# Mutating a minibinder against a RibD C-terminal domain protein

The starting design is a helical minibinder of 63 residues, aimed at a RibD C-terminal domain protein from an uncultured bacterium. Every structure and outcome here is a computed prediction, and none has been measured.

Target sequence: MKVLLIAAMTADGYIAKDKDHLATDWTNPEDKYLFTHFVKDLGGNMVMGLNTFVTIAKKFPTVFNKAIPGRRLLVYTYNPEDVVPYPNVEAVTEPPEKLVRRLAKEGLKNLTVCGGAQIYTMFMQAGVVDELYIDMQATVFGGGVTIFNGPIDATISLQEIKRLGDNNVLLQYKVEK

Starting binder: GEEEEFKVLETLLDKETVRKAKELLSPQDFKALVNAVREYLKSGGDSKLQFEIAFIIDWVVLQ

Here is the predicted structure of the unmutated complex.
């Protein structure tokens, strides 16, 4: 089973500002890129943190009402009641190594790690991430939340660089074993 | 109206994706998508809003 980590970040390495700070201006909104296709093309199974899930579920209350064939959504939470209204969403508490082993036994071929920083850090620290997909945004924050919030001991090798629209760059890395 | 909502979505999405979003999302969630794109544009490209929009398109519209 291949484990992919996907993040959007600023050119200076942040995935979010603090909660009271707005992002800087766009050069051209029509040139903005959404990188939705590469998650689907990579198998489409996802794992995310509780805060990411709750934000989406509150904004889009019916999105999780139907299962999508061949795709699983897993949410890290110690309180399964957080996903009980959503029968097609799976609550998980397993360490990443155990989760990946279980999903591989269940026949999953791919899993995409969708953040936030705690979830990114957990999966990288467990040594289970095979590839990184970094969408580098043409903006700078000068501070905020970094992609990892703890120590990582990993070497990565560049596999591909792809320009996205006018100003964004998709970086694909392999994580060396 | 619907014409304005489509124009908002078309700033980030092609017309076919916008039509699929209208077809496949509930009316409430379609309106939420339009509002998320408005907030994204107003914020100058907030990465959190970008992920939320991208997730909805990938998960529901493009399947």

The binder sits on the target mainly through helices 3 and 4. In helix 4, Phe51, Phe55 and Trp59 cover a largely nonpolar surface that includes target Met46, Met48, Ile56 and Leu73. In helix 3, Asp29 hydrogen-bonds to the target loop carrying Thr62 and Val63. Each round mutates the running best, initially this design.

## Round 1: Y40N and E52D

Binder Tyr40 (helix 3) grazes target Trp26 and Lys32, while Glu52 (helix 4) forms a salt bridge with target Lys59. Do these mutations make a better or a worse predicted binder?

Result: A much worse one, with no reliable pose. The shorter aspartate may struggle to reach the lysine, though losing the tyrosine ring could matter as much.

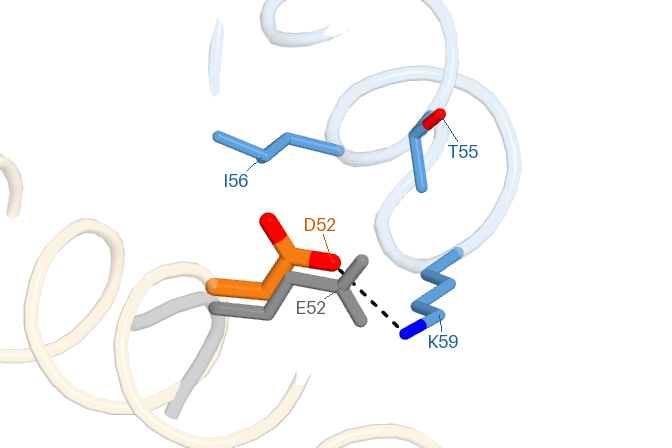
E52D beside target Thr55, Ile56 and Lys59, with the old side chain gray, the new one orange and target residues blue. Dashes in these pictures mark polar contacts in a single prediction; a bond that most other predictions lack is treated as absent in the text.

## Round 2: L12E and G44W

Binder Leu12 (helix 1) brushes target Pro29 and Lys32, and the loop residue Gly44 lies near target Ala23 to Trp26. Would the mutations change predicted binding?

Result: Yes, it is far weaker, and the binder cannot be placed with confidence. Tryptophan may crowd a turn that needs glycine's flexibility, or glutamate may disrupt nonpolar packing.

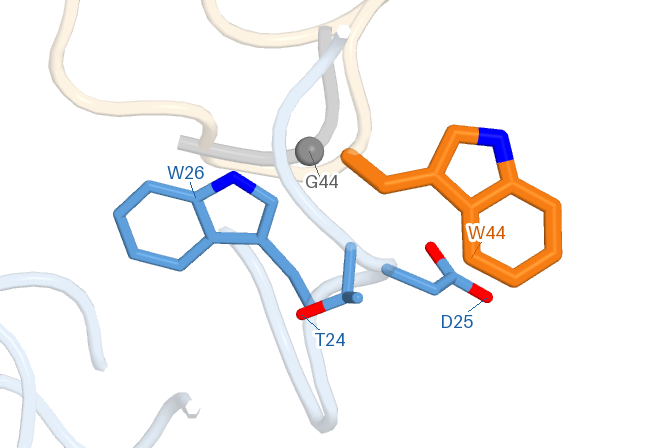
G44W laid onto the earlier pose, near target Thr24, Asp25 and Trp26.

## Round 3: D29H and Q50K

Binder Asp29 hydrogen-bonds to target Thr62 and Val63. Gln50 (helix 4) lightly contacts target Ala8, Leu34, Phe35, Asp135 and Gln137. Does predicted binding survive intact?

Result: No, it weakens sharply, leaving no trustworthy pose. Histidine probably cannot copy the way a carboxylate accepts hydrogen bonds from backbone NH groups, and lysine brings charge to a partly greasy site.

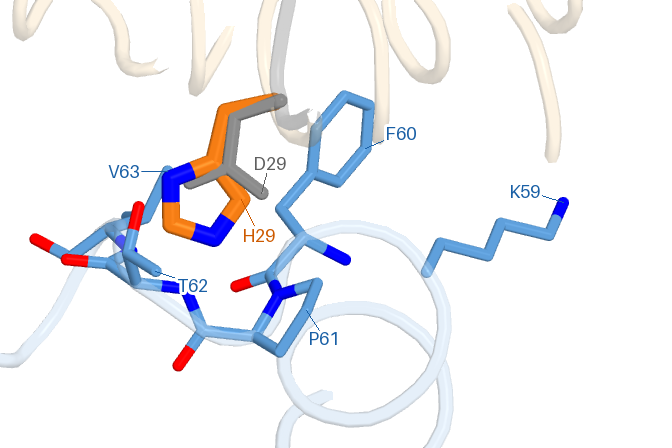
D29H laid onto the earlier pose, beside target Lys59 to Val63.

## Round 4: F55W and W59A

In helix 4, Phe55 rests against target Met46, Met48, Ile56 and Phe64, and Trp59 against target Met46, Ile68, Arg71, Arg72 and Leu73. With these mutations, which way would predicted binding move?

Result: Steeply downward, with no dependable pose. Alanine likely leaves a hollow that a larger ring one helical turn away cannot fill.

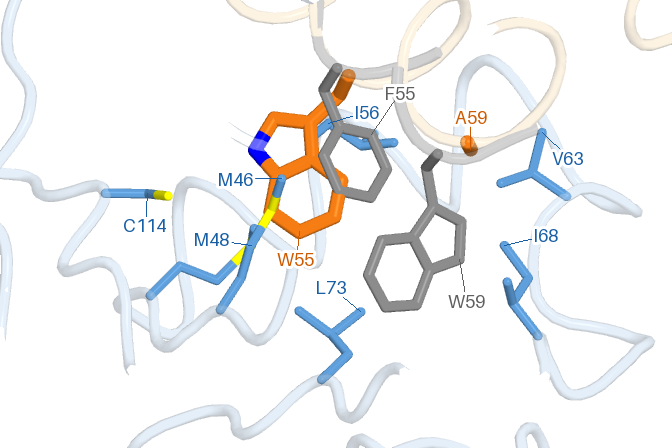
F55W and W59A laid onto the earlier pose, among target Met46, Met48, Ile56, Ile68 and Leu73.

## Round 5: L13F and Q50M

Binder Leu13, in a loop, has no steady target contact, and Gln50 only skims the patch around target Leu34 and Phe35. Would this variant be a predicted improvement?

Result: Yes, and both mutations carry forward. Phe13 reaches target Phe35, and Met50 settles against target Ala8, Leu34, Phe35 and Phe38. Binder Glu10, Tyr40 and Lys42 also gain hydrogen bonds. Both new side chains bury nonpolar surface, a plausible reason for their joint gain.

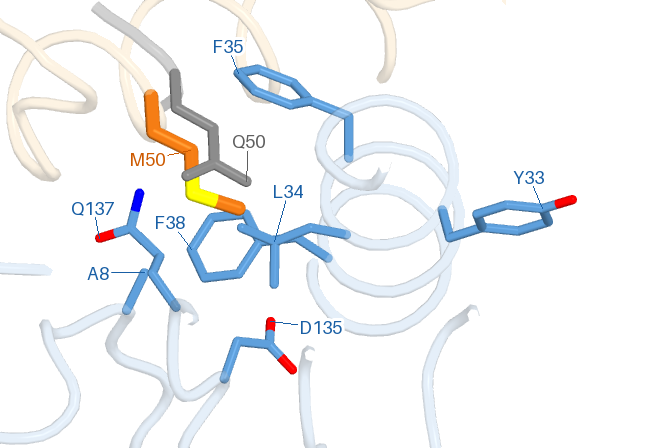
Q50M among target Ala8, Leu34, Phe35, Phe38 and Gln137.

## Round 6: L12F and A54R

Binder Leu12 now lies against target Asp31 and Phe35, and Ala54 (helix 4) against target Phe38. Do the mutations strengthen the predicted hold?

Result: No, it gets much weaker and the pose shifts. Phe12 contacts target Pro29 instead, while Arg54 presses against target Phe35 and Phe38. A long, charged side chain probably fits this nonpolar spot poorly, although Phe12 may contribute.

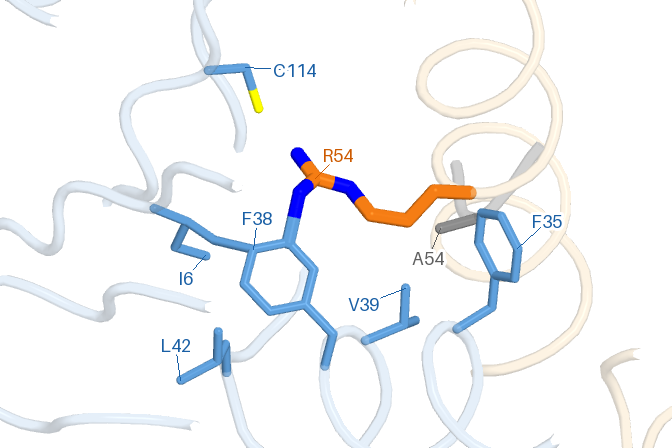
A54R near target Phe35, Phe38, Val39 and Leu42.

## Round 7: D14E and L49G

The binder's loop residue Asp14 makes no lasting target contact, and Leu49 (helix 4) just reaches target Lys59. Is the variant predicted to be a better or a worse binder?

Result: Far worse, without a credible pose. The contacts do not explain this, but glycine may destabilize the helix.

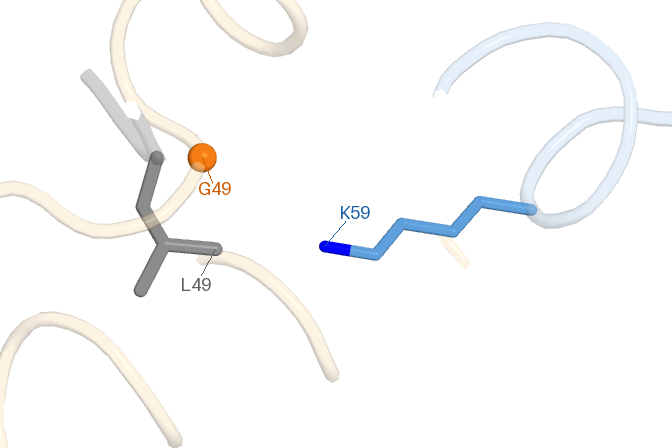
L49G laid onto the earlier pose, near target Lys59.

## Round 8: A36V and S47A

Binder Ala36 (helix 3) grazes target Phe60. Ser47 (helix 4) sits against target Ala8 and Ile15 and hydrogen-bonds to both, as well as to target Gln137. Would the variant be expected to bind any differently?

Result: Yes, more strongly, and both mutations are kept. Val36 fits against target Phe60. Ala47 loses the hydroxyl's bonds but retains the packing and the backbone bond to target Ile15. Added nonpolar contact may outweigh these losses and that of the backbone bond between binder Lys42 and target Thr24.

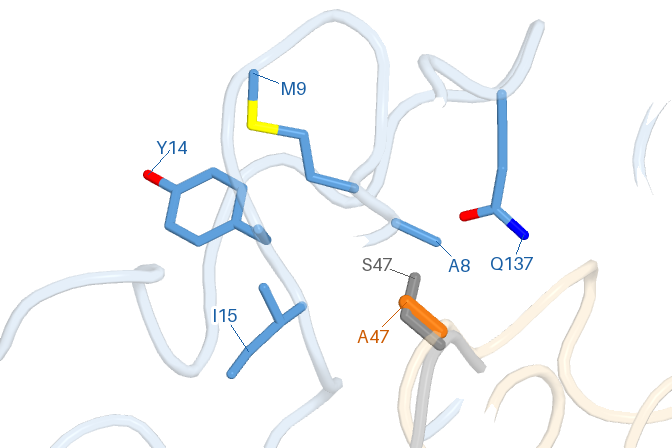
S47A beside target Ala8, Ile15 and Gln137.

## Round 9: Y40W and D58L

Binder Tyr40 lies against target Asp31 and Phe35 and hydrogen-bonds to target Gln137. Asp58 (helix 4) contacts target Leu42 and forms a salt bridge with target Arg71. Does modelled binding come through intact?

Result: No, it weakens greatly. Trp40 contacts target Trp26 instead, and Leu58 meets target Phe35 and Leu42. Both give up polar partners, which the new packing apparently cannot replace.

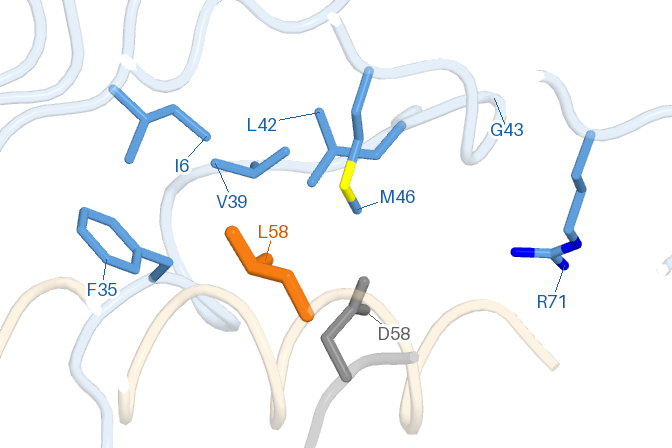
D58L among target Phe35, Val39, Leu42 and Arg71.

## Round 10: D46N and M50R

The binder's loop residue Asp46 touches target Ala16, and Met50 fills the site at target Ala8, Leu34, Phe35 and Phe38. In which direction would predicted binding go?

Result: Downward. Asn46 only brushes target Leu22 and Ala23. Arg50 gains salt bridges to target Asp31 and Asp135 but leaves target Ala8 and Phe38, and binder Ala47 loses its backbone bond. The salt bridges may not repay the cost of burying a charge.

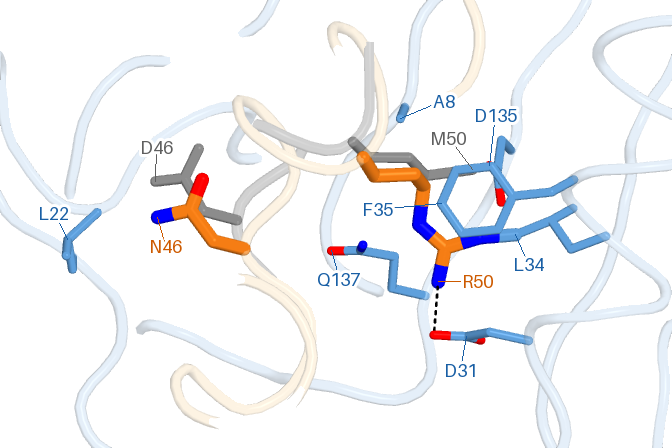
M50R and D46N near target Ala8, Leu22, Asp31, Phe35 and Asp135.

## Round 11: L49Y and E52P

In helix 4, Leu49 skims target Lys59 and Glu52 pairs with its charge. Would switching to this variant improve predicted binding?

Result: No, it is a large setback, and no convincing pose emerges. Proline removes the charge and probably distorts the helix, while the tyrosine's own effect is unknown.

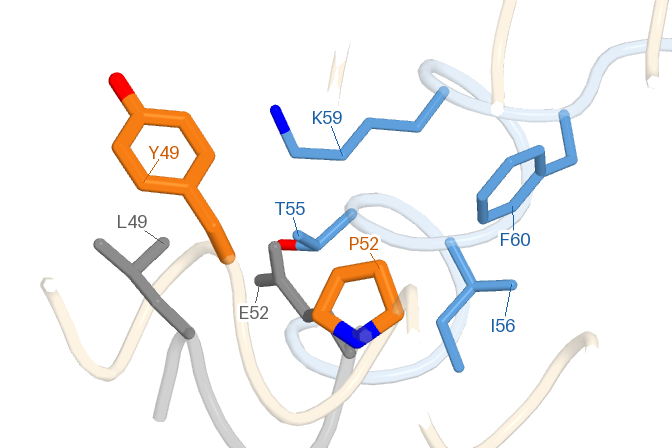
E52P and L49Y near target Thr55, Ile56, Lys59 and Phe60.

## Round 12: L25H and A47S

Binder Leu25, in a loop, lightly touches target Val63. Ala47 nestles against target Ala8 and Ile15, bonding to the latter's backbone. Do these mutations tighten the predicted grip?

Result: No, it is far weaker, and the pose is unresolved. An earlier running best accommodated Ser47, so suspicion falls on His25, perhaps through the binder's own fold. Neither is tested alone.

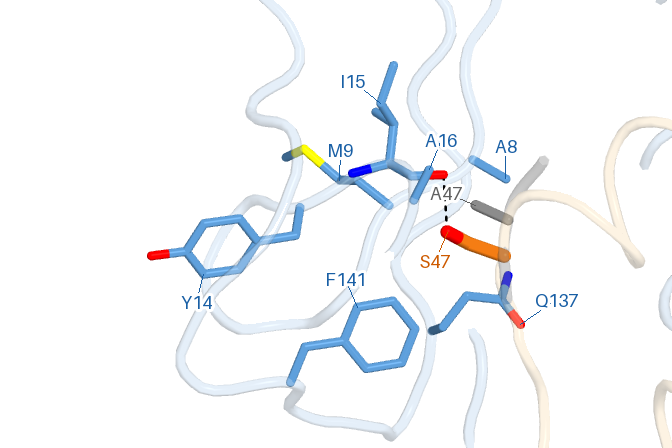
A47S beside target Ala8, Ile15, Ala16 and Gln137.

## Round 13: L41H and D58N

Binder Leu41 (helix 3) grazes target Trp26 and Asp31, while Asp58 touches target Leu42 and pairs with target Arg71. Does the prediction call this a better or a worse binder?

Result: A much better one, and both mutations carry forward. His41 rests on target Thr27 and bonds backbone to backbone with target Trp26. Asn58 trades the salt bridge for hydrogen bonds to target Arg71 and to the backbone of target Val39 and Gly43. Binder Lys42 regains its bond to target Thr24. Unlike aspartate or leucine, asparagine can donate side-chain hydrogen bonds to backbone carbonyls, which may explain part of the shared gain.

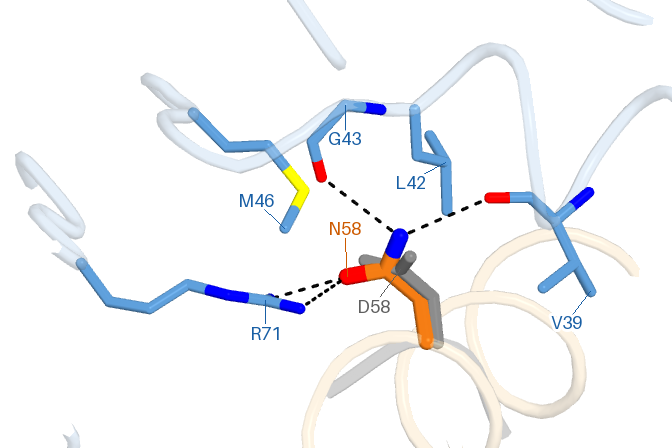
D58N among target Val39, Leu42, Gly43 and Arg71.

## Round 14: L33W and K42A

In helix 3, Leu33 leans on target Phe60, and Lys42 shares a backbone hydrogen bond with target Thr24. Would predicted binding differ from the running best?

Result: Yes, it is much weaker. Trp33 still meets target Phe60, but Ala42 has no steady contact and binder His41 leaves target Thr27. Alanine could make the same backbone bond, so its loss suggests that the helix end has moved.

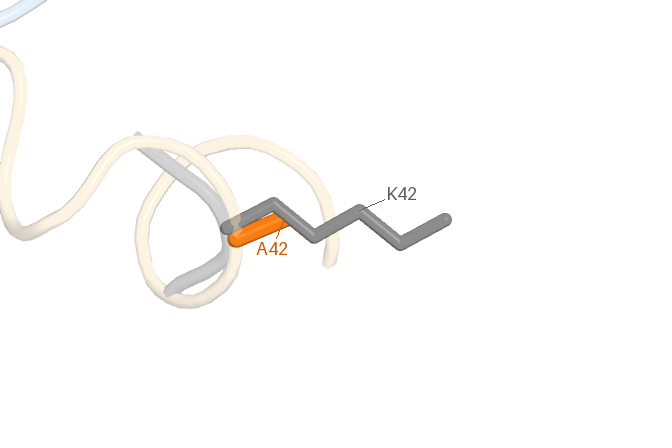
K42A with the old binder laid onto the new pose and no target residue close enough to draw.

## Round 15: S43G and F51Y

Binder Ser43 (helix 3) brushes target Lys17, Thr24 and Phe141. Phe51 sits among target Leu42, Met48, Thr52, Ile56 and Cys114. Is predicted binding preserved?

Result: No, it drops sharply and the pose shifts. Gly43 makes no steady contact, and Tyr51 moves to target Ala8, Trp26 and Phe35, hydrogen-bonding to target Asp135. The original pocket may not accept a hydroxyl, though glycine could also loosen helix 3.

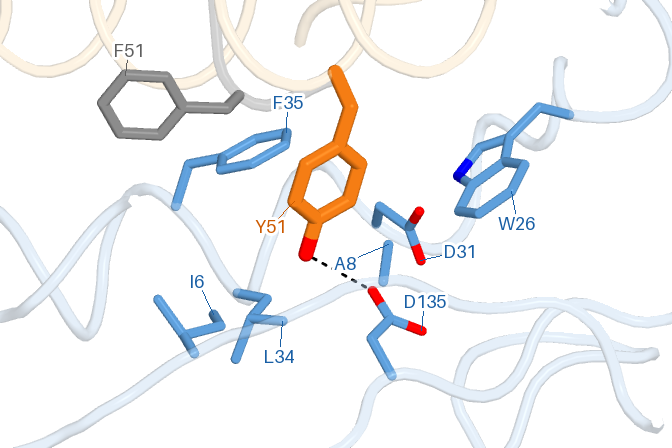
F51Y near target Ala8, Trp26, Phe35 and Asp135.

## Round 16: S26F and A54L

The binder's loop residue Ser26 hydrogen-bonds to target Thr62, and Ala54 fits against target Phe38 and Val39. Where would these mutations send predicted binding?

Result: Far downward, with no reliable placement. Phenylalanine cannot make serine's side-chain bond, and leucine, like arginine earlier, may be too large for position 54.

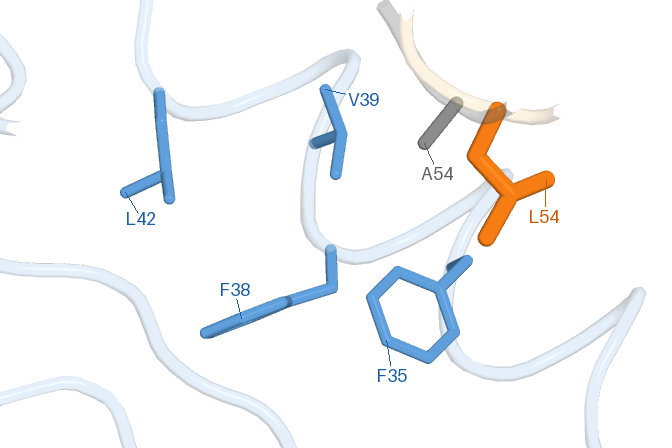
A54L near target Phe35, Phe38, Val39 and Leu42.

## Round 17: E10L and F51V

Binder Glu10 (helix 1) hydrogen-bonds through its backbone to target Lys32, and Phe51 occupies the pocket around target Met48 and Ile56. Is this variant expected to improve on the running best?

Result: No, it is a major setback. Leu10 only grazes target Lys32, and Val51 retains just target Cys114. Valine probably underfills the pocket, though the lost hydrogen bond may add to the cost.

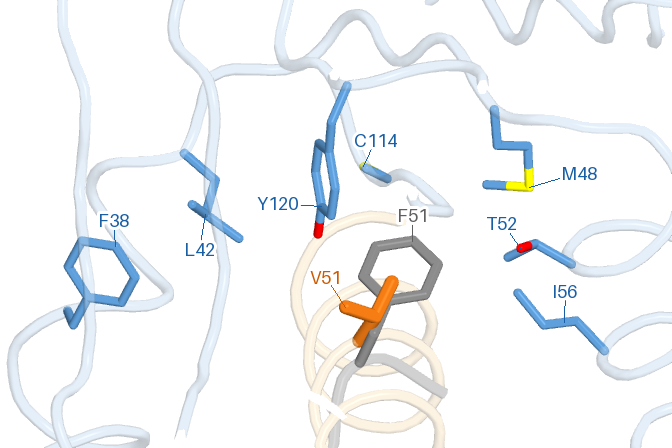
F51V among target Leu42, Met48, Thr52, Ile56 and Cys114.

## Round 18: L33V and K42A

Binder Leu33 contacts target Phe60, and Lys42 bonds to the backbone of target Thr24. Does this pairing strengthen the modelled hold?

Result: No, it weakens greatly and the pose shifts. Val33 stays on target Phe60, while Ala42 merely skims target Thr24 to Trp26. K42A is shared with round 14, making it a suspect, but Leu33 changes both times too.

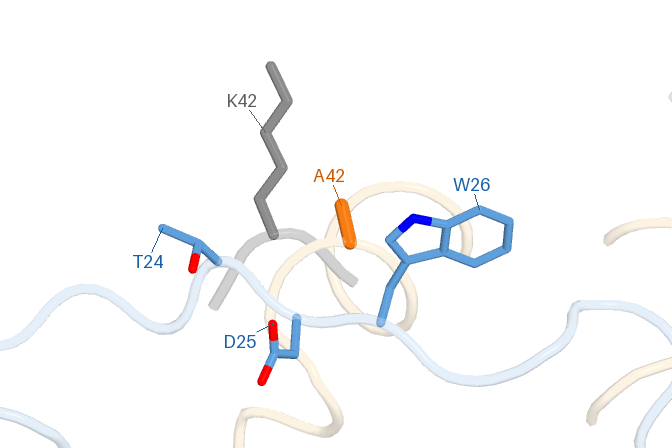
K42A beside target Thr24, Asp25 and Trp26.

## The overall best design

The round 13 design is the overall best, carrying L13F, A36V, L41H, S47A, Q50M and D58N. It is predicted to bind far better than the start, with a confidently modelled interface.

Final binder: GEEEEFKVLETLFDKETVRKAKELLSPQDFKALVNVVREYHKSGGDAKLMFEIAFIINWVVLQ

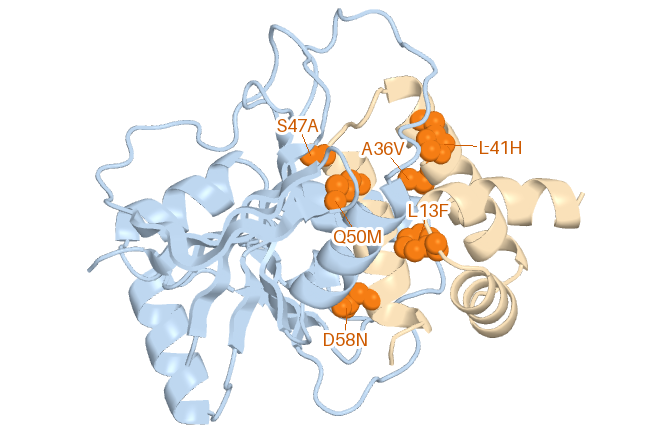
The final complex, with the target pale blue, the binder pale orange and side chains that differ from the start as orange spheres.

## What this target wants from a binder

The predictions favor a well-fitted nonpolar face on helix 4, with Phe51, Phe55 and Trp59 covering target Met46, Met48, Ile56 and Leu73. Around target Phe35 and Phe38, they favor nonpolar Phe13 and Met50 alongside a small Ala54. Binder Leu33 and Val36 supply aliphatic contact with target Phe60.

Polar residues secure the edges. Binder Ser26 and Asp29 engage target Thr62, Glu52 pairs with target Lys59, and Tyr40 bonds to target Asp31 and Gln137. Position 58 appears to suit an amide that both donates and accepts hydrogen bonds. Binder His41, Lys42 and Ala47 hold target loops through backbone bonds.

Because the mutations come in pairs, individual credit remains an inference. With that caution, the predictions disfavor positive charge at 50, bulk at 44 or 54, smaller side chains at 51 or 59, a hydroxyl at 51, alanine at 42, and glycine or proline within helix 4.